User: The target is a bacterial HigB family toxin from a type II toxin-antitoxin system.

Target sequence: MRIFFMRIVSRKAVREATAEHPEWGASLNAWYKIAKNADWKNFADVRNSWKNSDVVGRFVVFDISHNRCRLIATIKYKWRMVYIRRVLSHAEYDEEEWQKS

Starting nanobody binder, numbered sequentially: EVQLQASGGGLVQPGGSLRLSCAASGIRSRFYSMSWYRQAPGKQREVVATISSFGRIKYQDSVEGRFTISRDMAKNTVYLQMNSLKPEDTAVYFCNAKSILDPSKQYWGQGTQVTVSS

A model of the two together, with the target as the first chain:
Amino acid sequence: MRIFFMRIVSRKAVREATAEHPEWGASLNAWYKIAKNADWKNFADVRNSWKNSDVVGRFVVFDISHNRCRLIATIKYKWRMVYIRRVLSHAEYDEEEWQKS
Amino acid sequence: EVQLQASGGGLVQPGGSLRLSCAASGIRSRFYSMSWYRQAPGKQREVVATISSFGRIKYQDSVEGRFTISRDMAKNTVYLQMNSLKPEDTAVYFCNAKSILDPSKQYWGQGTQVTVSS
């Protein structure tokens, strides 16, 4: 059996998002457990581990908690690295996007 | 290559209506916030309405209740229904797409002129 698992950078981002939004914490933690125990060689493997996932350019997007939260990552399959780039809620993201020019 | 094609502008009398369309190609609108901006002569470009990548909608106070933004995911098109138009609404209207994946990436359509006069 292979012993290489994905390394997630960073667990801190998941913990902080969970603390701010306890209602999705279980789903974020479930994602983290699945990801850290996976050996993803390509996006097909990612999809098998987490059905609600998508690839867009260099990003992999995970829909979490019935699409209330999106985790955006870059994955270096060769080095078994998952880099968490953003964790977005639709409420927080809406506030960030609204601007007067 | 990303392209935003805005259309539907024109000359209309006060109290009239227009519907602007912004057809997008080269993006998956699920991962973009779509906005309408306007720029009147001698003024700075200002945001009029936004529909976020999650589907949340916001309006500038001066148009709320008169304008409606909507998105058709199948056609990858954003609309601005403009009712009860006033001379103050006269401007060039622009559609804008801003990526949630890379916030430095945003795209602008060509402007469409809306003129409200008697």

Every structure and effect discussed here is computed, not measured.

Is K98R predicted to harm or help the complex?

Expert: Neither; it is roughly neutral. In CDR3, Lys98 only grazes target Tyr93. Arginine forms a salt bridge with target Glu97, but that brings no clear gain, so the parent sequence stays.

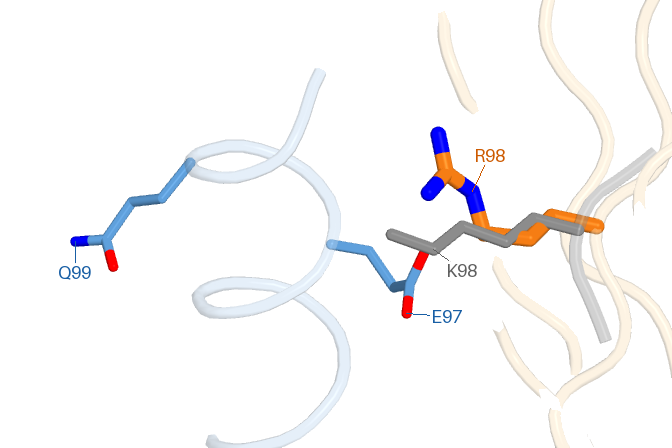
K98R near target Glu97 and Gln99, with the old side chain gray, the new one orange and target residues blue. These views use one predicted model apiece and draw its polar contacts as dashes; some don't hold up in repeat predictions, and the text doesn't count them.

User: If the binder carried R28S+D102Y, would predicted binding get stronger?

Expert: No, it would weaken, with no reliable pose. Arg28 in CDR1 gives up a salt bridge to target Asp54, while Asp102 in CDR3 has no steady contact to lose. Either mutation could be responsible.

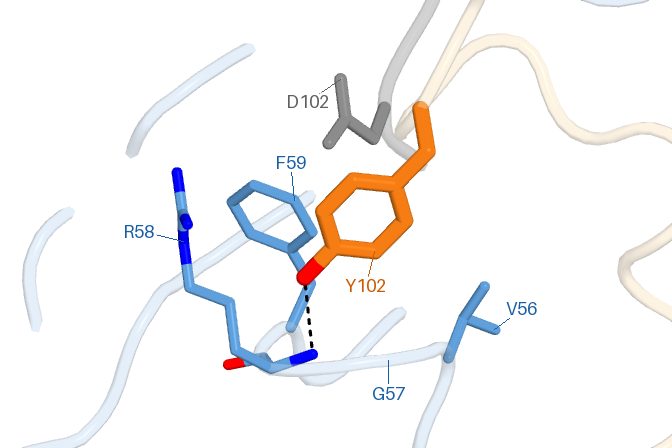
D102Y near target Val56, Arg58 and Phe59.

User: True or false: K58L+Y59Q strengthens modelled binding.

Expert: False; it is essentially unchanged, and the parent stays. In CDR2, Leu58 trades lysine's salt bridge to target Glu95 for packing on target Asp94, still touching target Trp98. Binder residue 59 only brushes that tryptophan either way.

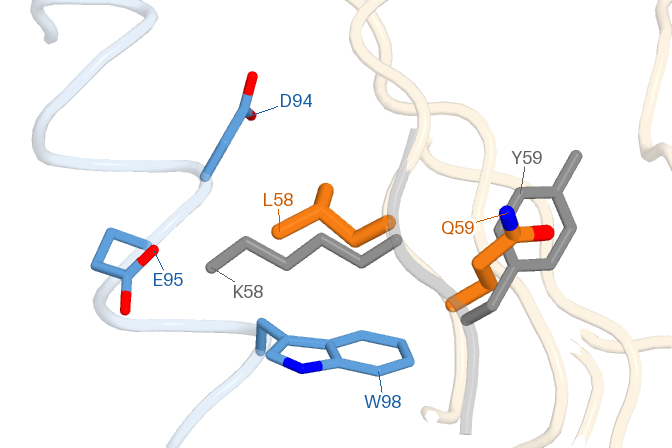
K58L+Y59Q near target Asp94, Glu95 and Trp98.

User: Is S33A+F54L+I100R a predicted improvement or a regression?

Expert: A regression, with uncertain placement. Binder Ser33 makes little contact, but Phe54 and Ile100 both pack against target Leu88 and Tyr93. Shrinking one and charging the other may disrupt that patch.

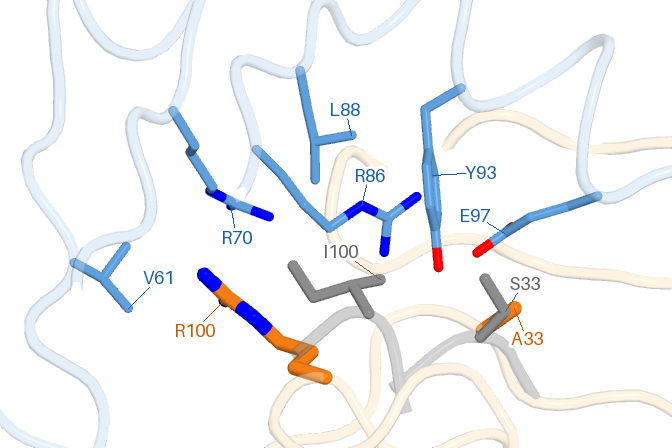
I100R and S33A laid onto the parent pose, near target Arg86, Leu88, Tyr93 and Glu97.

User: Does F54V harm or help in the model?

Expert: It harms, leaving no dependable pose. The CDR2 phenylalanine lies against target Arg70, Leu88, Ser89, His90 and Tyr93. Short, branched valine probably cannot span that surface.

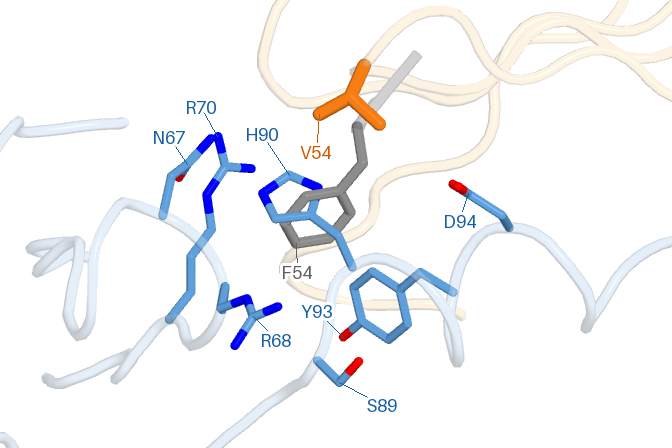
F54V near target Arg70, His90 and Tyr93.

User: Would S52P+S53A+K58S be expected to bind more strongly?

Expert: No, more weakly, and its position is unresolved. CDR2 loses the side chains that hydrogen-bond to target Asp94 and Arg70 and pair with target Glu95. Proline may also distort the loop.

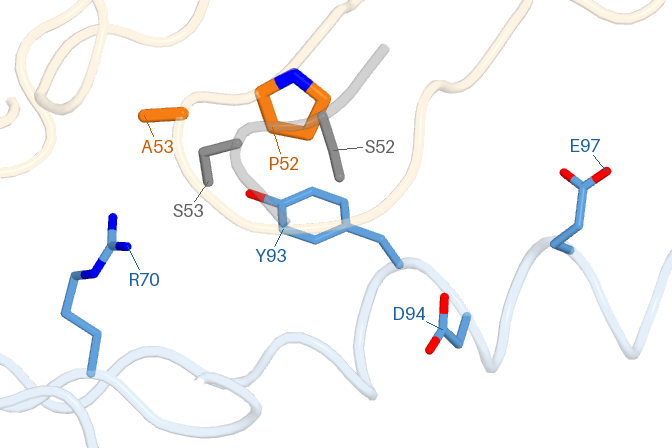
S52P and S53A near target Arg70 and Asp94.

User: True or false: R30K+S53N improves predicted binding.

Expert: False; it gets weaker, with no trustworthy pose. Binder Arg30 forms a salt bridge with target Asp63, and Ser53 hydrogen-bonds to target Arg70. The replacements keep similar chemistry but may miss the geometry.

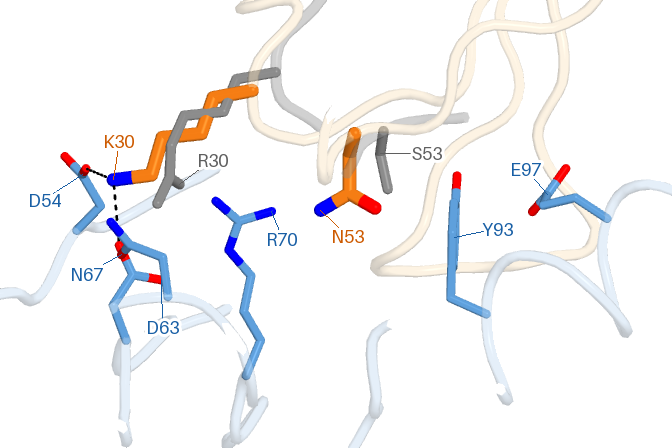
R30K+S53N near target Asp63 and Arg70.

User: Is R28Y+S52R+K58F a computed improvement or a regression?

Expert: A regression, without a settled pose. Bulky side chains replace the binder's partners for target Asp54, Asp94 and Glu95. Lost polar contacts or crowding could explain it.

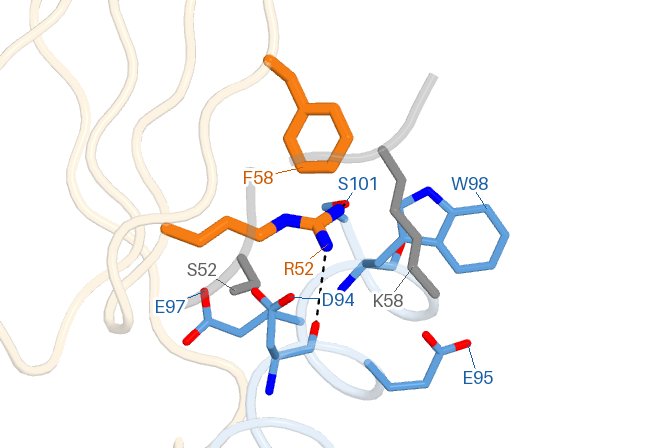
S52R and K58F near target Asp94, Glu95 and Trp98.

User: Is R28T predicted to be harmful or helpful?

Expert: Helpful, and it becomes the parent sequence. Instead of a salt bridge, Thr28 grips target Asp54 through packing and hydrogen bonds, including one from the backbone. The shorter side chain may allow a closer approach. The pose shifts, and binder Phe31 leaves target Val56 while gaining target Ser53, Asp63 and Arg70.

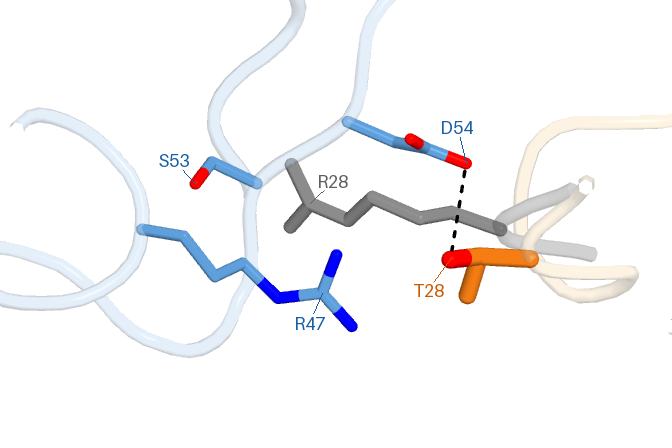
R28T near target Ser53 and Asp54, with the old binder laid onto the new pose.

User: With S52G+L101I, would modelled binding get stronger?

Expert: No, it would weaken greatly, with no reliable pose. Binder Ser52 hydrogen-bonds to target Asp94 and touches target Trp98, while Leu101 in CDR3 sits against target Val56, Phe59, Ile72 and Tyr93. Glycine removes a hydroxyl and isoleucine moves a branch, but their effects cannot be separated.

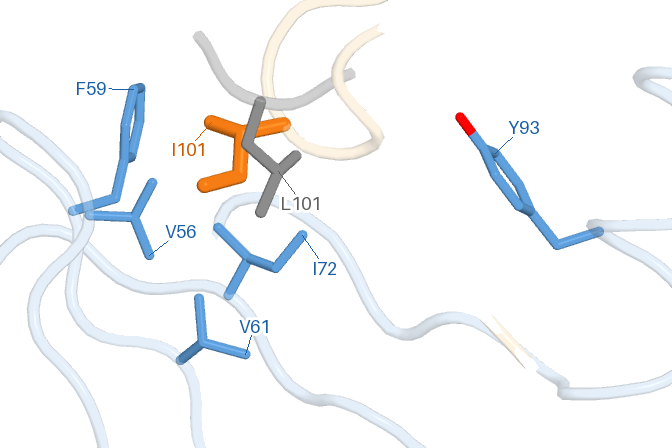
L101I near target Val56, Phe59, Ile72 and Tyr93.

User: True or false: T28S+S52G+R56S strengthens predicted binding.

Expert: False; it gets much weaker, and placement is uncertain. The binder loses Thr28's methyl beside target Asp54, Ser52's bond to target Asp94 and Arg56's salt bridge to target Glu95. Any of these could matter.

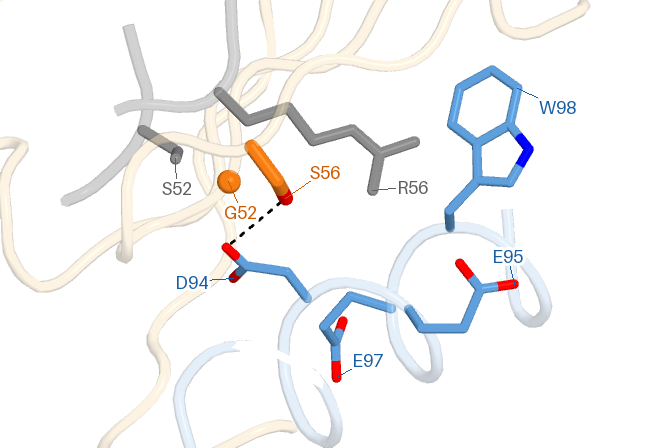
R56S and S52G near target Asp94, Glu95 and Trp98.

User: Is I27K an improvement or a regression in the model?

Expert: A large regression, with no dependable pose. Ile27 hardly reaches target Asp54, so contacts do not explain it. Perhaps isoleucine supports the shape of CDR1.

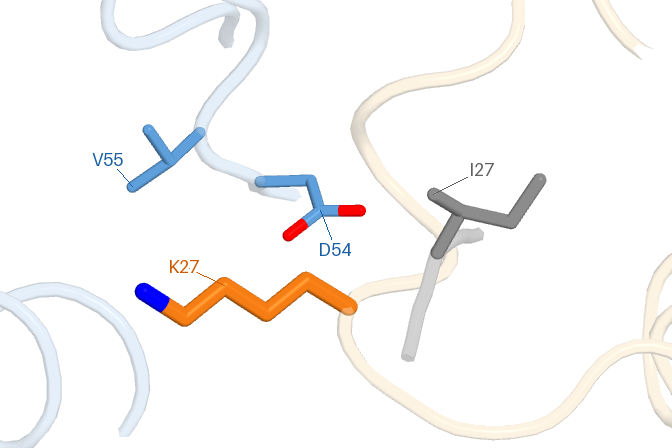
I27K laid onto the parent pose, near target Asp54 and Val55.

User: Is S33T+I57T expected to harm or help?

Expert: It harms greatly, leaving the pose unresolved. Binder Ser33 rests against target Glu97, where an extra methyl might crowd, whereas Ile57 only skims target Trp98.

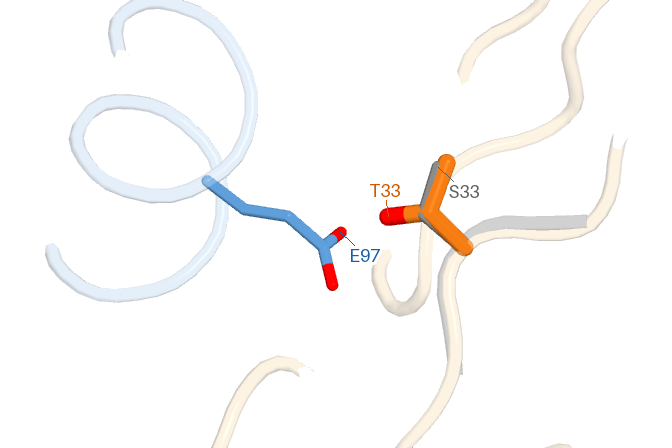
S33T laid onto the parent pose, near target Glu97.

User: If the binder carried S52G+I100H+L101I, would predicted binding strengthen?

Expert: Yes, and this becomes the parent. His100 keeps isoleucine's packing on target Tyr93, Glu96, Glu97 and Lys100, and adds a hydrogen bond to that Glu96. Ile101 retains leucine's partners, while Gly52 loses the bond to target Asp94. Binder Asp102 and Lys105 now engage the target's Gly57 to Phe59 stretch. Since S52G+L101I alone fares far worse, histidine makes the difference in this combination, plausibly by suiting its charged surroundings.

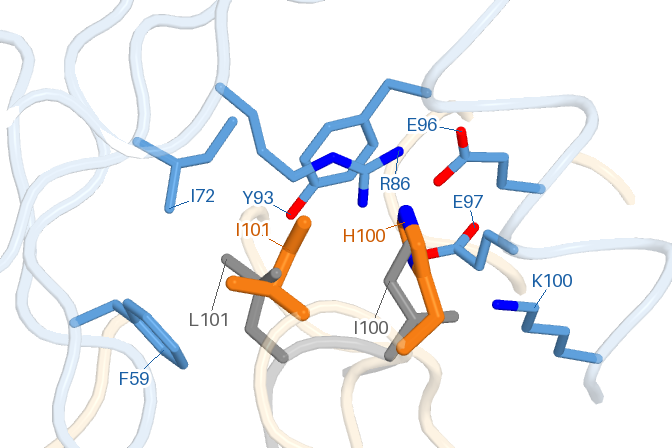
I100H and L101I near target Phe59, Ile72, Tyr93 and Glu96.

User: True or false: S53Q+F54Q strengthens computed binding.

Expert: False; it is about the same, so the parent stays. Binder Gln53 keeps serine's bonding to target Glu97 and adds bonds to target Arg70 and Tyr93. Gln54 retains part of phenylalanine's packing and hydrogen-bonds to target Asn67 and His90. Packing lost elsewhere may offset these gains.

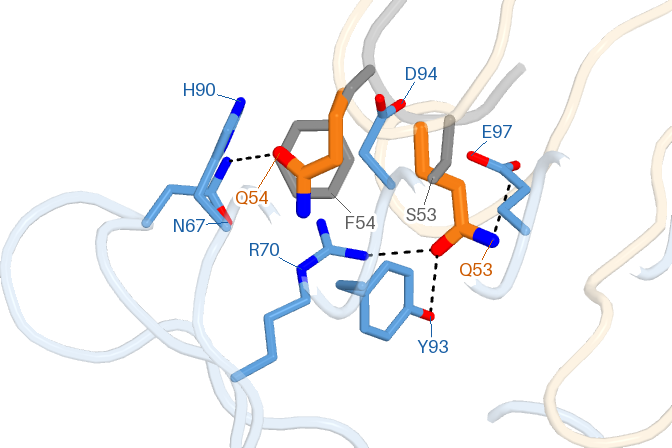
S53Q+F54Q near target Asn67, Arg70, His90 and Glu97.

User: Is R56H a predicted improvement or a regression?

Expert: A regression. Arg56 in CDR2 forms salt bridges with target Asp94 and Glu95. Histidine still touches target Trp98 but only hydrogen-bonds to the aspartate, probably lacking the reach and charge for both acids.

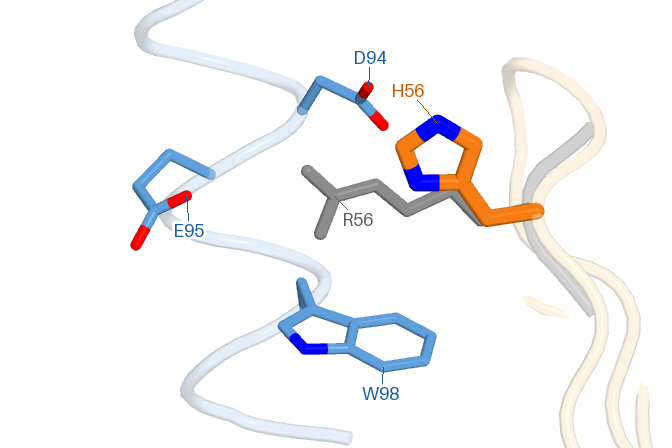
R56H near target Asp94, Glu95 and Trp98.

User: Does R56K harm or help the modelled complex?

Expert: It harms. Lysine keeps the charge and the packing on target Trp98, yet loses both salt bridges, and binder Ile101 leaves target Val56. Arginine's broad guanidinium group seems better suited to adjacent acids.

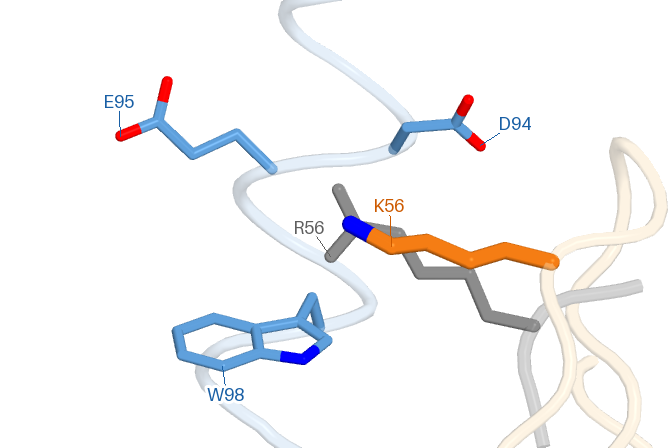
R56K near target Asp94, Glu95 and Trp98.

User: Would I57T+K105A be expected to bind more strongly?

Expert: Yes, and it becomes the parent. Binder Thr57, like isoleucine, scarcely meets target Trp98. In CDR3, Ala105 packs on target Val56 where lysine touched target Gly57, and Asp102 gains a salt bridge to target Arg58. Removing a positive charge near that arginine may help, though neither mutation is tested alone. Tolerance of I57T here casts suspicion on S33T in the earlier pair.

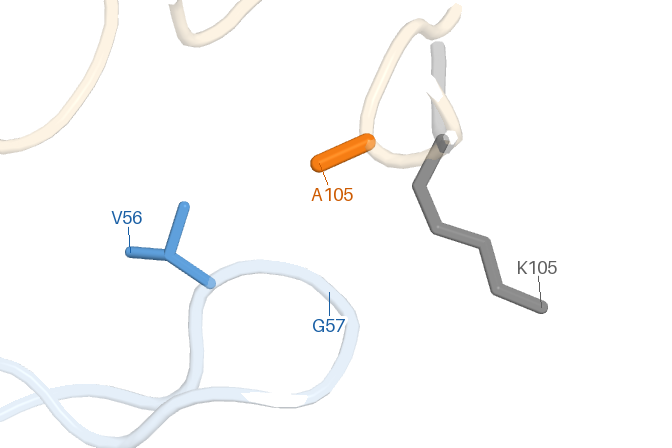
K105A near target Val56 and Gly57.

User: True or false: F54M strengthens predicted binding.

Expert: False; it is essentially unchanged, and the parent stays. Methionine covers the same target residues as phenylalanine: Asn67, Arg70, His90, Tyr93 and Asp94. Binder Lys58 loses a hydrogen bond to target Ser101. Reach seems to matter more at binder position 54 than an aromatic ring.

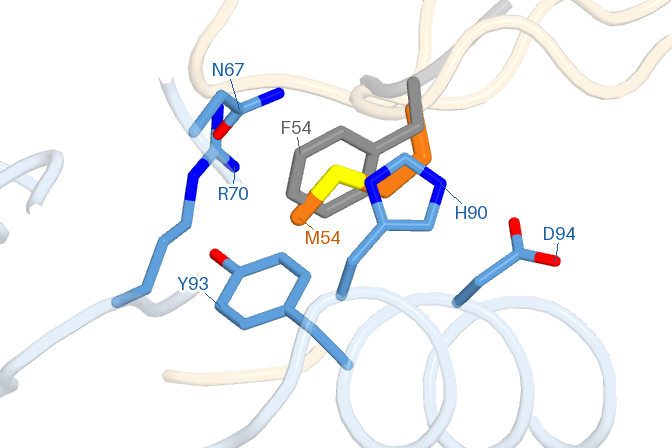
F54M near target Arg70, His90 and Tyr93.

User: Which design is best overall, and what does this target want?

Expert: The best carries R28T+S52G+I57T+I100H+L101I+K105A. It is predicted to bind far better than the start, with moderate confidence in the interface.

Final sequence: EVQLQASGGGLVQPGGSLRLSCAASGITSRFYSMSWYRQAPGKQREVVATIGSFGRTKYQDSVEGRFTISRDMAKNTVYLQMNSLKPEDTAVYFCNAKSHIDPSAQYWGQGTQVTVSS

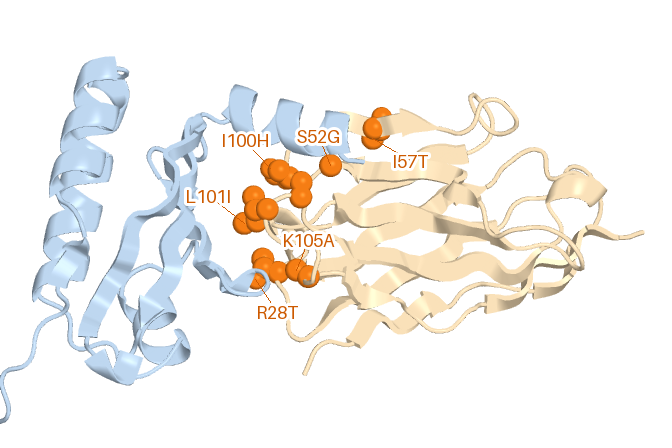
The final complex, with the target pale blue, the binder pale orange and mutated side chains as orange spheres.

In CDR1, the predictions favor Thr28 hydrogen-bonding to target Asp54, with Arg30 paired to target Asp63 and Phe31 packed alongside. In CDR2, they favor a hydrogen-bonding residue at 53 facing target Glu97, a side chain with reach at 54 against target His90 and Tyr93, and Arg56 bridging target Asp94 and Glu95.

In CDR3, they favor His100 beside target Glu96, a hydrophobic residue at 101 against target Phe59 and Ile72, and Asp102 paired with target Arg58. Small Ala105 fits by target Val56, though its benefit appears only together with I57T.

They disfavor lysine at binder position 27, valine at 54, histidine or lysine at 56, and possibly threonine at 33. S52G+L101I is best avoided unless His100 accompanies it.